The surface covered by this nanobody lay mostly on two helical stretches of a Streptomyces helicase-associated domain-containing protein, where nonpolar side chains sat among glutamates and glutamines. All structures and effects on binding described here were a prediction model's estimates, presumably reasonable but never measured.

The target sequence, possibly one domain of the protein: MVTPVPYCVHQAAAPQFFEREKHLRVPRKHVERIVGEDQEEQELRLGAWVGNQRSRAATLTPGRVEQLSAIGMRWA

The starting nanobody: QLQLVESGGGLVQAGGSMRLSCAASGTILFYVMGWHRQAPGKQRELVAKIFVRSTDYDDSVKGRFTISRDNTKNTVYLQMNSLKVEDTAVYYCAAAGANSDEPAYWGQGTQVTVSS

Predicted structure:
């Protein structure tokens, strides 16, 4: 049986930042606060996360590249 | 590649309610999701859109239609209340990049017919 990949609330951090700031130039030490479906607040080290995605761009799946590009990620 | 499939359309009496669903083949978190409609002989027009927590509506549907989404099911909904004959159209689900003026992905549409 194939189980769908579950929703991960941390995936909402970058879209949320972009909605608010209108860009994805996230300061390296920035922490984004997010609220899950269960109303629990969580934190993601979004600056570090975005930096890691950019530095590892060649190893990302095409789907991940498309998702981040859709919210303003600059790869160069 | 994001695939979008609409459902929930049909025939409804004026003053009635209907809920449309749009199931996506992948995560919708990164897109502005929207509902558009095209009435006979008219241009396709935006009805409602949602990105993260922000919603926006065409003036003709404000107070009657509500867009929402369920991120765990990658599904977007359009709740349509107080339907009017003028709401009769093919309704399309669409996904756009947040910096794009035009949707990149469209569903095939679902017919909504409001009878008097």
């Amino acid at each position: 049986m194939v189980t769908p990949v579950p929703y991960c609330v941390h995936q909402a951090a970058a879209p949320q930042f972009f909605e608010r700031e209108k860009h994805l130039r996230v300061p390296r030490k920035h922490v984004e606060r997010i609220v899950g479906e269960d109303q629990e607040e969580q934190e993601l080290r979004l600056g570090a996360w975005v930096g890691n995605q950019r530095s590892r761009a060649a190893t990302l799946t095409p789907g991940r590249v498309e998702q981040l590009s859709a919210i303003g990620m600059r790869w160069a | 590649q994001l695939q979008l499939v609409e459902s929930g359309g049909g025939l409804v009496q004026a003053g009635g309610s209907m809920r449309l669903s749009c199931a996506a083949s992948g995560t919708i978190l990164f897109y502005v999701m929207g509902w558009h409609r095209q009435a006979p002989g008219k241009q396709r027009e935006l009805v409602a859109k949602i990105f993260v927590r922000s919603t926006d509506y065409d003036d003709s549907v404000k107070g009657r239609f509500t867009i929402s989404r369920d991120n765990t099911k990658n599904t977007v909904y359009l709740q349509m209340n107080s339907l009017k004959v003028e709401d009769t159209a093919v309704y399309y689900c669409a996904a756009a990049g947040a910096n794009s003026d035009e949707p990149a992905y469209w569903g095939q549409g679902t017919q909504v017919t409001v009878s008097s």

Residues were numbered sequentially along each chain, without an antibody scheme. The nanobody's three binding loops, CDR1 to CDR3, met target residues Pro15, Phe18, Ala70 and Ile71, with Glu19 and Glu66 offering hydrogen bonds. Each step made one mutation in the parent sequence, meaning the best nanobody up to that point, and was judged against it.

The first step was Phe51Leu in CDR2, where the phenylalanine had rested against target Phe18, Glu19 and Ile71. Predicted affinity declined from that of the parent sequence, and Phe51 stayed. The variant could not be placed reliably on the target, so the reason was uncertain, but leucine may have covered this largely nonpolar patch less fully than the ring.

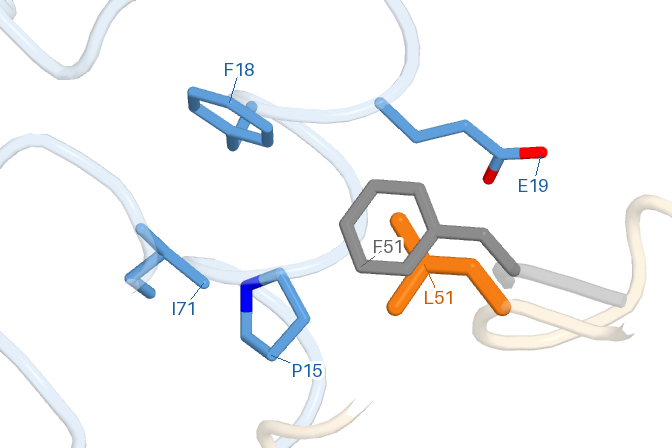
Phe51Leu is shown with the old side chain in gray, the new one in orange, and target Pro15, Phe18, Glu19 and Ile71 in blue. Here and below, any dashes link polar atoms that lie close in one sampled model; the text counts only contacts that most of the models share.

Asn99Val changed a CDR3 residue that had only grazed target Phe18, Ala70 and Gly72. Engineered into the parent sequence, it greatly tightened predicted binding and was carried forward. Valine packed against target Phe18 and Ala70 and formed a backbone-to-backbone hydrogen bond with Ala70. A compact nonpolar side chain probably suited these neighbours better than an amide, and its branching may have favored the extended backbone needed for that bond.

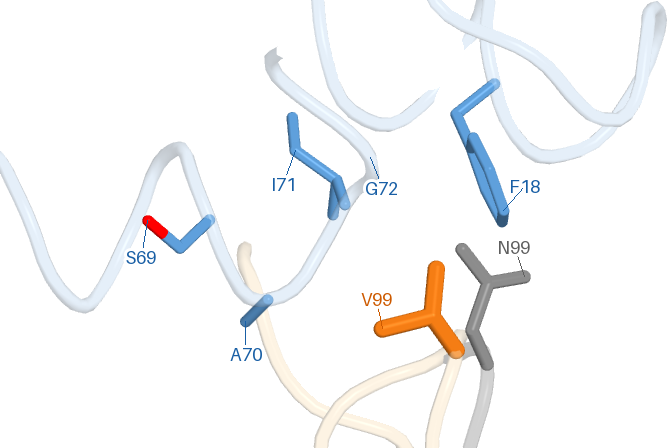
Asn99Val is shown with target Phe18, Ala70, Ile71 and Gly72.

Next door in CDR3, Ala98Leu replaced an alanine that touched target Phe18 and shared a backbone hydrogen bond with target Ala70. With this mutation, recognition of the target was expected to deteriorate sharply, so the alanine remained. No dependable bound arrangement emerged. Because the two backbones ran so close here, there may have been room for little more than a methyl group.

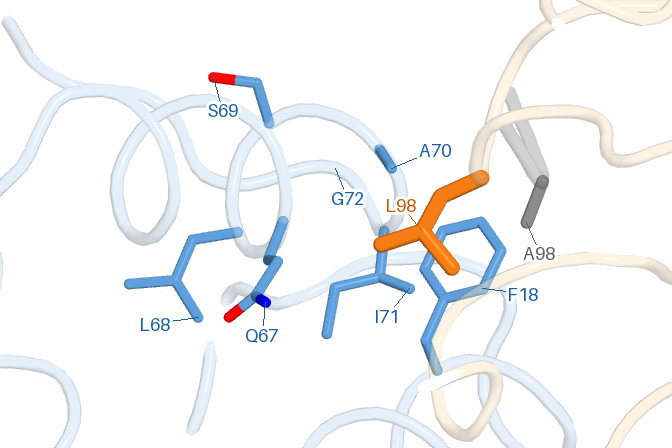
Ala98Leu is laid onto the earlier design's pose, beside target Phe18, Ala70 and Ile71.

Phe30Asn removed a CDR1 ring that lay against target Pro15, Gln67 and Ile71. The mutation lowered computed affinity by a wide margin and was dropped. The variant's position on the target was unresolved, but a short polar amide seemed a poor substitute for a broad hydrophobic face between proline and isoleucine.

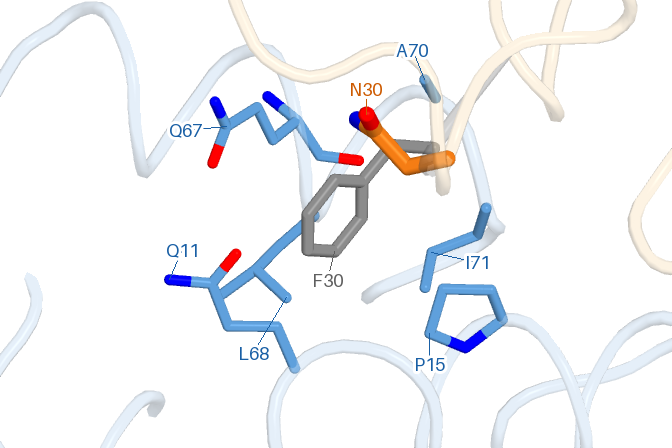
Phe30Asn is overlaid on the earlier design's pose, with target Pro15, Gln67 and Ile71.

Phe30Leu put an aliphatic side chain in place of the same ring, at its contact with target Pro15, Gln67 and Ile71. The affinity prediction was a steep decline from the parent sequence, which kept Phe30. Again there was no trustworthy pose. Together, the two substitutions suggested that hydrophobicity alone was insufficient and that the ring's size or flatness mattered.

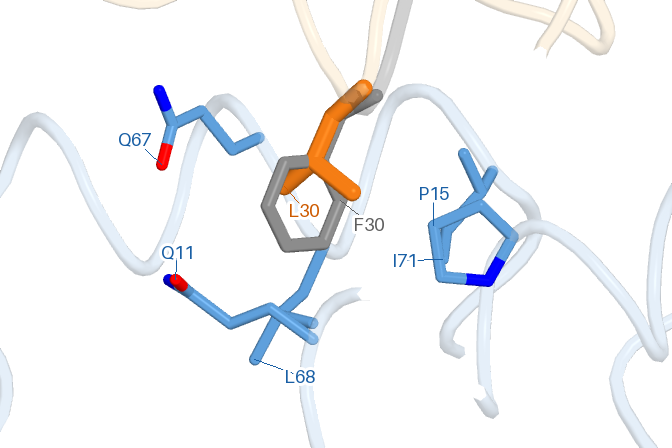
Phe30Leu appears among target Pro15, Gln67, Leu68 and Ile71.

Arg53Phe altered a CDR2 arginine that had hydrogen-bonded to target Gln16 in the starting design but had no consistent partner in the current parent sequence. Once introduced, it loosened modelled binding and was set aside. The phenylalanine did lean on target Gln16, so the contacts did not explain the loss. An exposed position may simply have suited a charged side chain better.

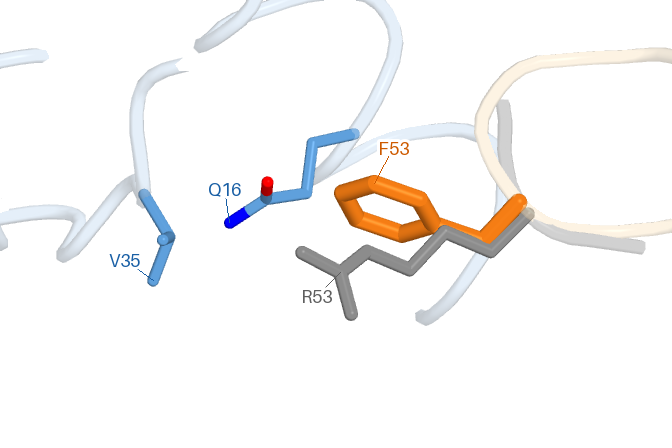
Arg53Phe is shown near target Gln16 and Val35.

Val99Trp enlarged the CDR3 valine that sat against target Phe18 and Ala70 and bonded to the latter's backbone. Recognition was predicted to become far poorer with this change, and valine was retained. The tryptophan variant had no well-defined binding mode. Its indole was plausibly too large to fit while the backbones stayed paired.

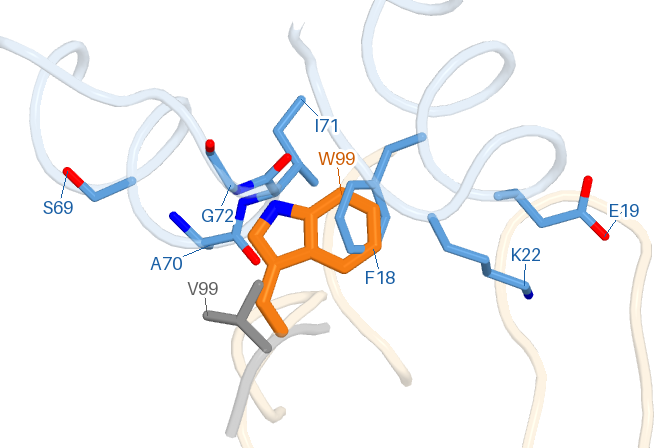
Val99Trp is laid onto the earlier design's pose, near target Phe18, Lys22 and Ala70.

Val52Thr swapped a methyl group for a hydroxyl in CDR2, where valine contacted target Pro15, Gln16 and Glu19. This lowered predicted affinity, and the parent sequence stood. Threonine still met target Pro15 and Glu19 but no longer Gln16, while binder Leu29 picked up a contact with target Tyr7. Since valine and threonine have nearly the same shape, the added polarity was the likely cost.

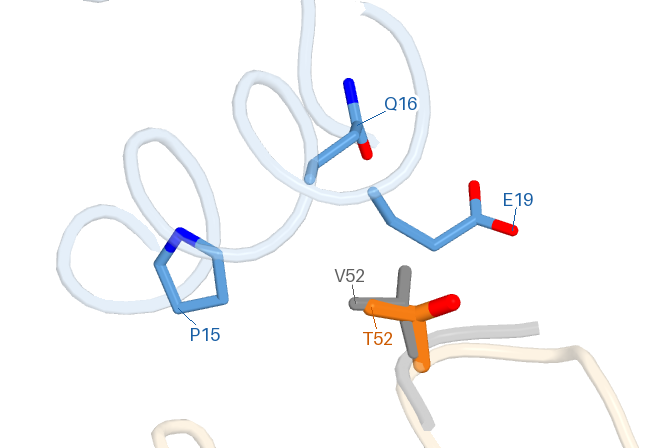
Val52Thr is shown against target Pro15, Gln16 and Glu19.

Tyr105Arg replaced a CDR3 tyrosine that hydrogen-bonded to target Glu66. Computed affinity showed no real departure from the parent sequence, and the mutation was not adopted. Arginine formed a salt bridge with Glu66, while binder Tyr31 lost its own hydrogen bond to that glutamate and settled against target Ala70. These gains and losses may have roughly cancelled.

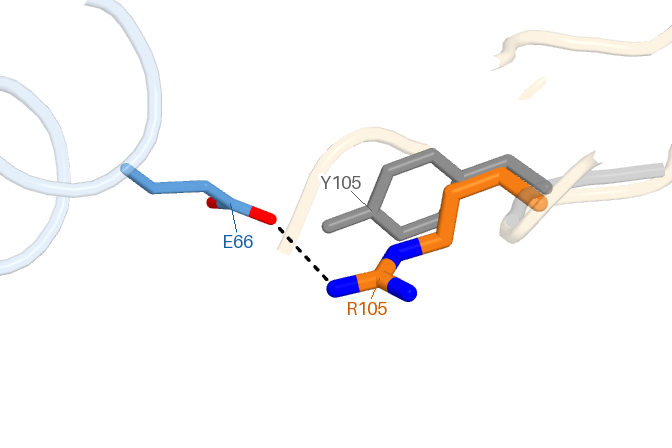
Tyr105Arg is shown with target Glu66.

Ala98Asn brought an amide to the CDR3 position that touched target Phe18 and paired with the backbone of target Ala70. Built into the parent sequence, it severely weakened predicted binding and was discarded. No convincing complex was obtained. As both polar asparagine and nonpolar leucine had fared badly, size looked like the shared problem.

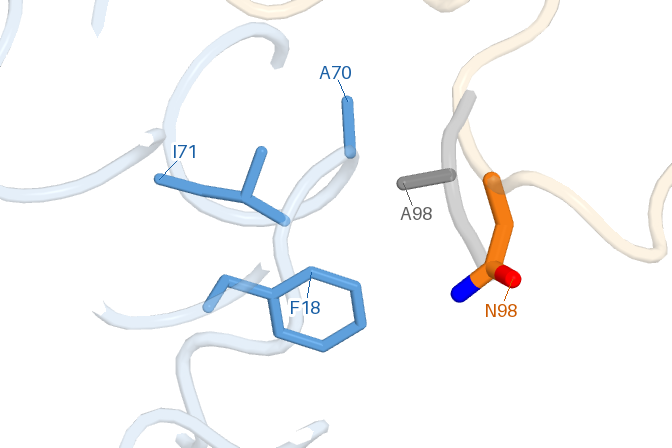
Ala98Asn is overlaid on the earlier design's pose, with target Phe18, Ala70 and Ile71.

Ala98Tyr put an aromatic ring on that same site beside target Phe18 and Ala70. Modelled recognition deteriorated greatly, and Ala98 stayed. The variant could not be positioned with confidence, leaving no evidence of ring stacking on target Phe18. The result fitted the idea of a tight space next to the backbone hydrogen bond.

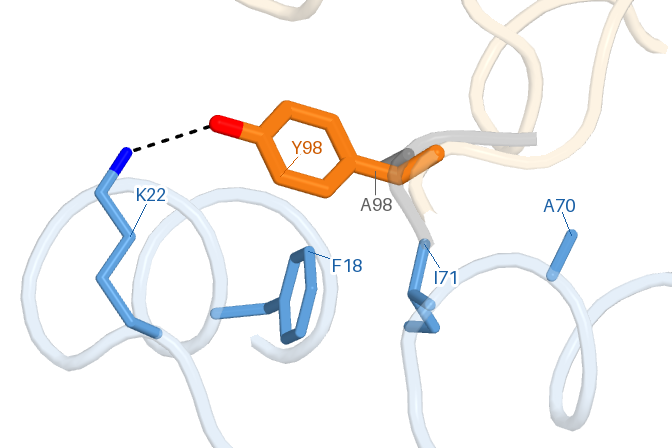
Ala98Tyr appears with target Phe18, Lys22, Ala70 and Ile71.

In CDR1, Leu29His changed a leucine lying on target Gln11 and Ala12. It cut predicted affinity heavily and was not kept. Histidine touched the same residues, so the contacts alone did not account for the drop. Its flat, polar ring may have matched this part of the helix less well than an aliphatic chain.

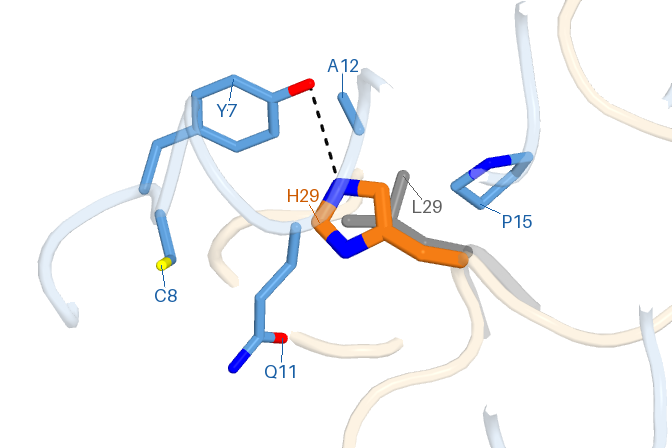
Leu29His is shown beside target Tyr7, Gln11 and Ala12.

Leu29Trp substituted a larger, more hydrophobic ring for the leucine on target Gln11 and Ala12. The computed result was a large decline in affinity from the parent sequence, which was left unchanged. Tryptophan kept those contacts, and binder Thr27 even gained a hydrogen bond to target Gln11. Neither observation explained the loss, though a rigid ring may again have been the wrong shape.

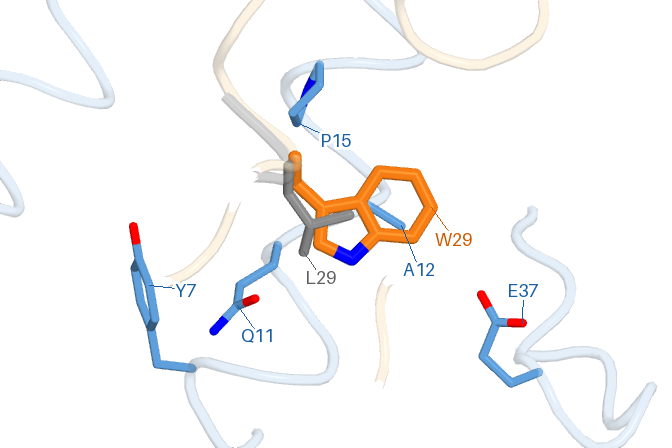
Leu29Trp is shown with target Tyr7, Gln11, Ala12 and Glu37.

Val99Tyr exchanged the CDR3 valine at target Phe18 and Ala70 for a phenol side chain. In the parent sequence, this mutation made predicted binding much looser, so Val99 remained. As with tryptophan, no reliable pose was found, which supported the inference that this position needed compactness as well as nonpolar character.

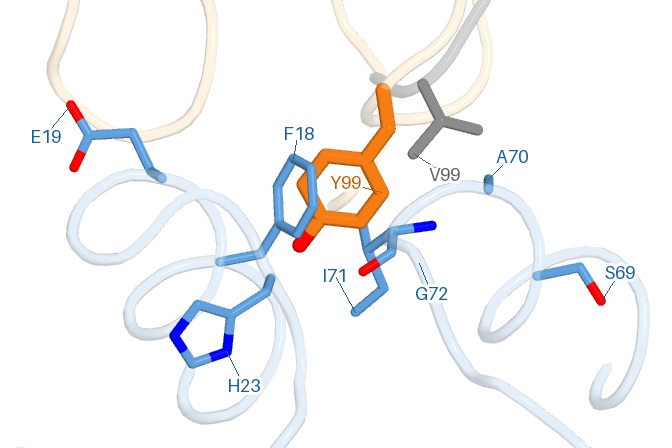
Val99Tyr is laid onto the earlier design's pose, near target Phe18, His23 and Ala70.

Ser54Arg replaced the CDR2 serine that hydrogen-bonded to target Glu19. With arginine there, recognition was expected to worsen, and serine was kept. The new side chain made a salt bridge with Glu19 but also brought its positive charge close to target Lys22. That repulsion, perhaps with the cost of ordering a long side chain, could have outweighed the attraction.

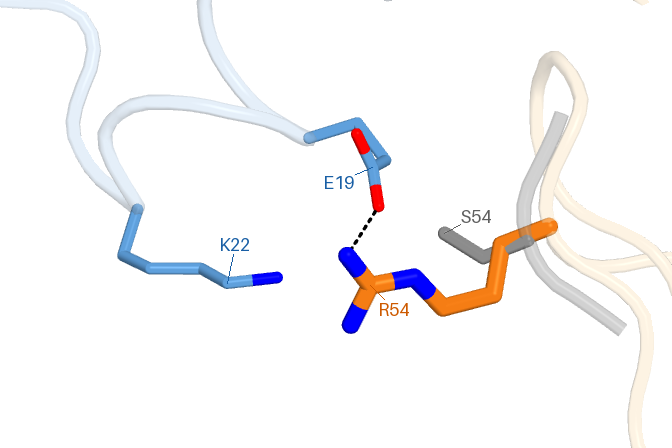
Ser54Arg is shown with target Glu19 and Lys22.

Phe51Arg introduced a charge where the CDR2 ring now contacted target Pro15, Phe18, Glu19 and Ile71. The effect was a much lower predicted affinity, and the mutation was dropped. Its contacts could not be established. Despite the nearby glutamate, arginine probably could not replace the ring's nonpolar packing, which even leucine had seemed unable to match.

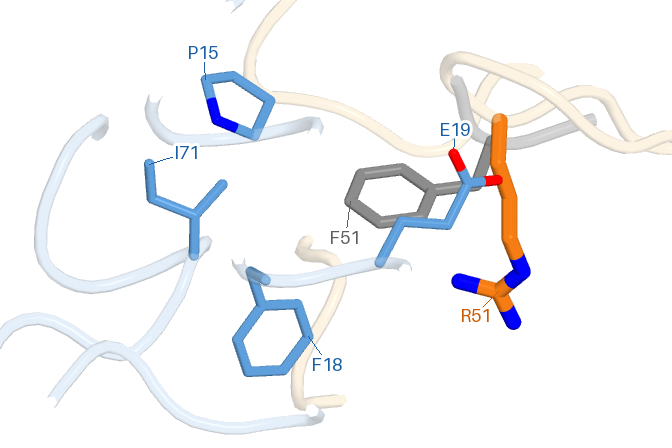
Phe51Arg appears among target Pro15, Phe18, Glu19 and Ile71.

Gly97Pro altered a CDR3 glycine that only brushed target Ala70. Predicted affinity improved over the parent sequence, and the mutation was carried forward alongside Asn99Val. Proline packed against Ala70, and binder Val99 extended its contacts to target Ile71. The ring added nonpolar surface and, by restricting a flexible backbone, may have held the loop in its binding shape.

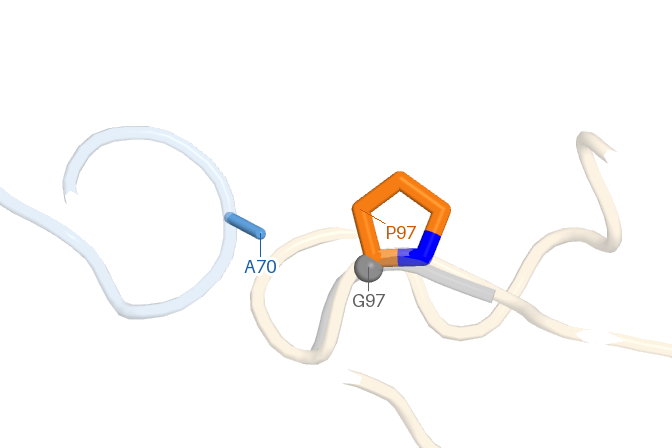
Gly97Pro is shown beside target Ala70.

Leu29Ile moved the branch point of the CDR1 side chain resting on target Gln11 and Ala12. Engineered into the new parent sequence, it roughly preserved predicted binding and was not adopted. Isoleucine kept the contact with Gln11 but not Ala12. Aliphatic character therefore seemed to matter more here than the precise set of neighbours touched.

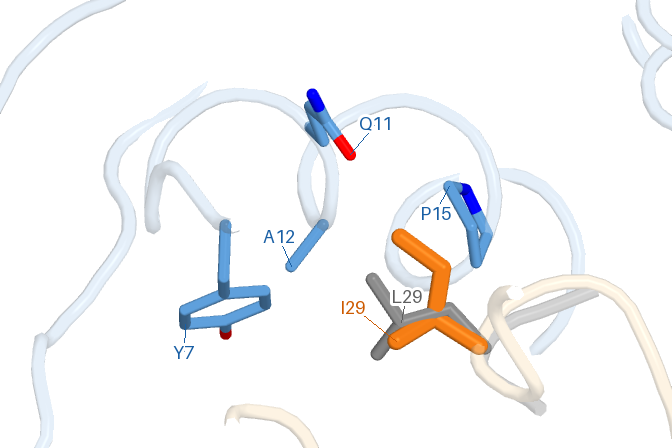
Leu29Ile is shown with target Tyr7, Gln11, Ala12 and Pro15.

The best design overall combined Asn99Val and Gly97Pro. It was predicted to bind far better than the starting nanobody, although its interface was modelled with only moderate confidence.

Its sequence: QLQLVESGGGLVQAGGSMRLSCAASGTILFYVMGWHRQAPGKQRELVAKIFVRSTDYDDSVKGRFTISRDNTKNTVYLQMNSLKVEDTAVYYCAAAPAVSDEPAYWGQGTQVTVSS

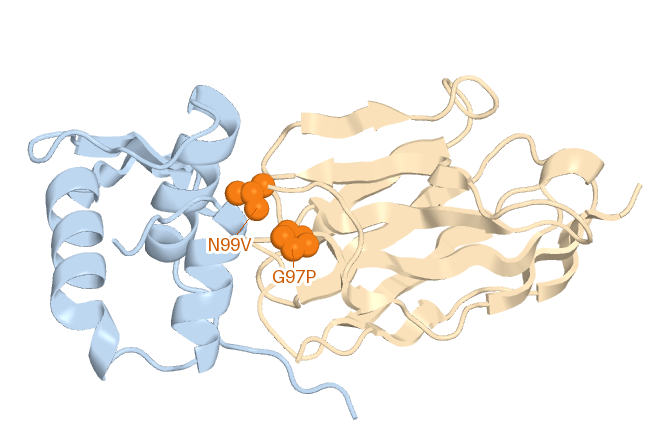
The whole final complex is shown with the target in pale blue, the binder in pale orange, and the side chains from Gly97Pro and Asn99Val as orange spheres.

The predictions favored a binder that closely covered the nonpolar patch of target Pro15, Phe18, Ala70 and Ile71. On the binder, that meant phenylalanine at positions 30 and 51 and a compact CDR3 run of Pro97, Ala98 and Val99, the last two hydrogen-bonded through their backbones to target Ala70. Around this core, they favored leucine or isoleucine at 29, nonpolar valine at 52, and arginine over phenylalanine at 53. Binder Ser54 supplied a hydrogen bond to target Glu19, and binder Tyr31 and Tyr105 did the same for target Glu66, with arginine about as good at 105.

The predictions argued against enlarging binder Ala98, placing aromatic rings at 29 or 99, and putting polar side chains at 30, 51, 52 or 99. Neither salt bridge tried against the target's glutamates improved computed binding, and positive charge near target Lys22 appeared best avoided.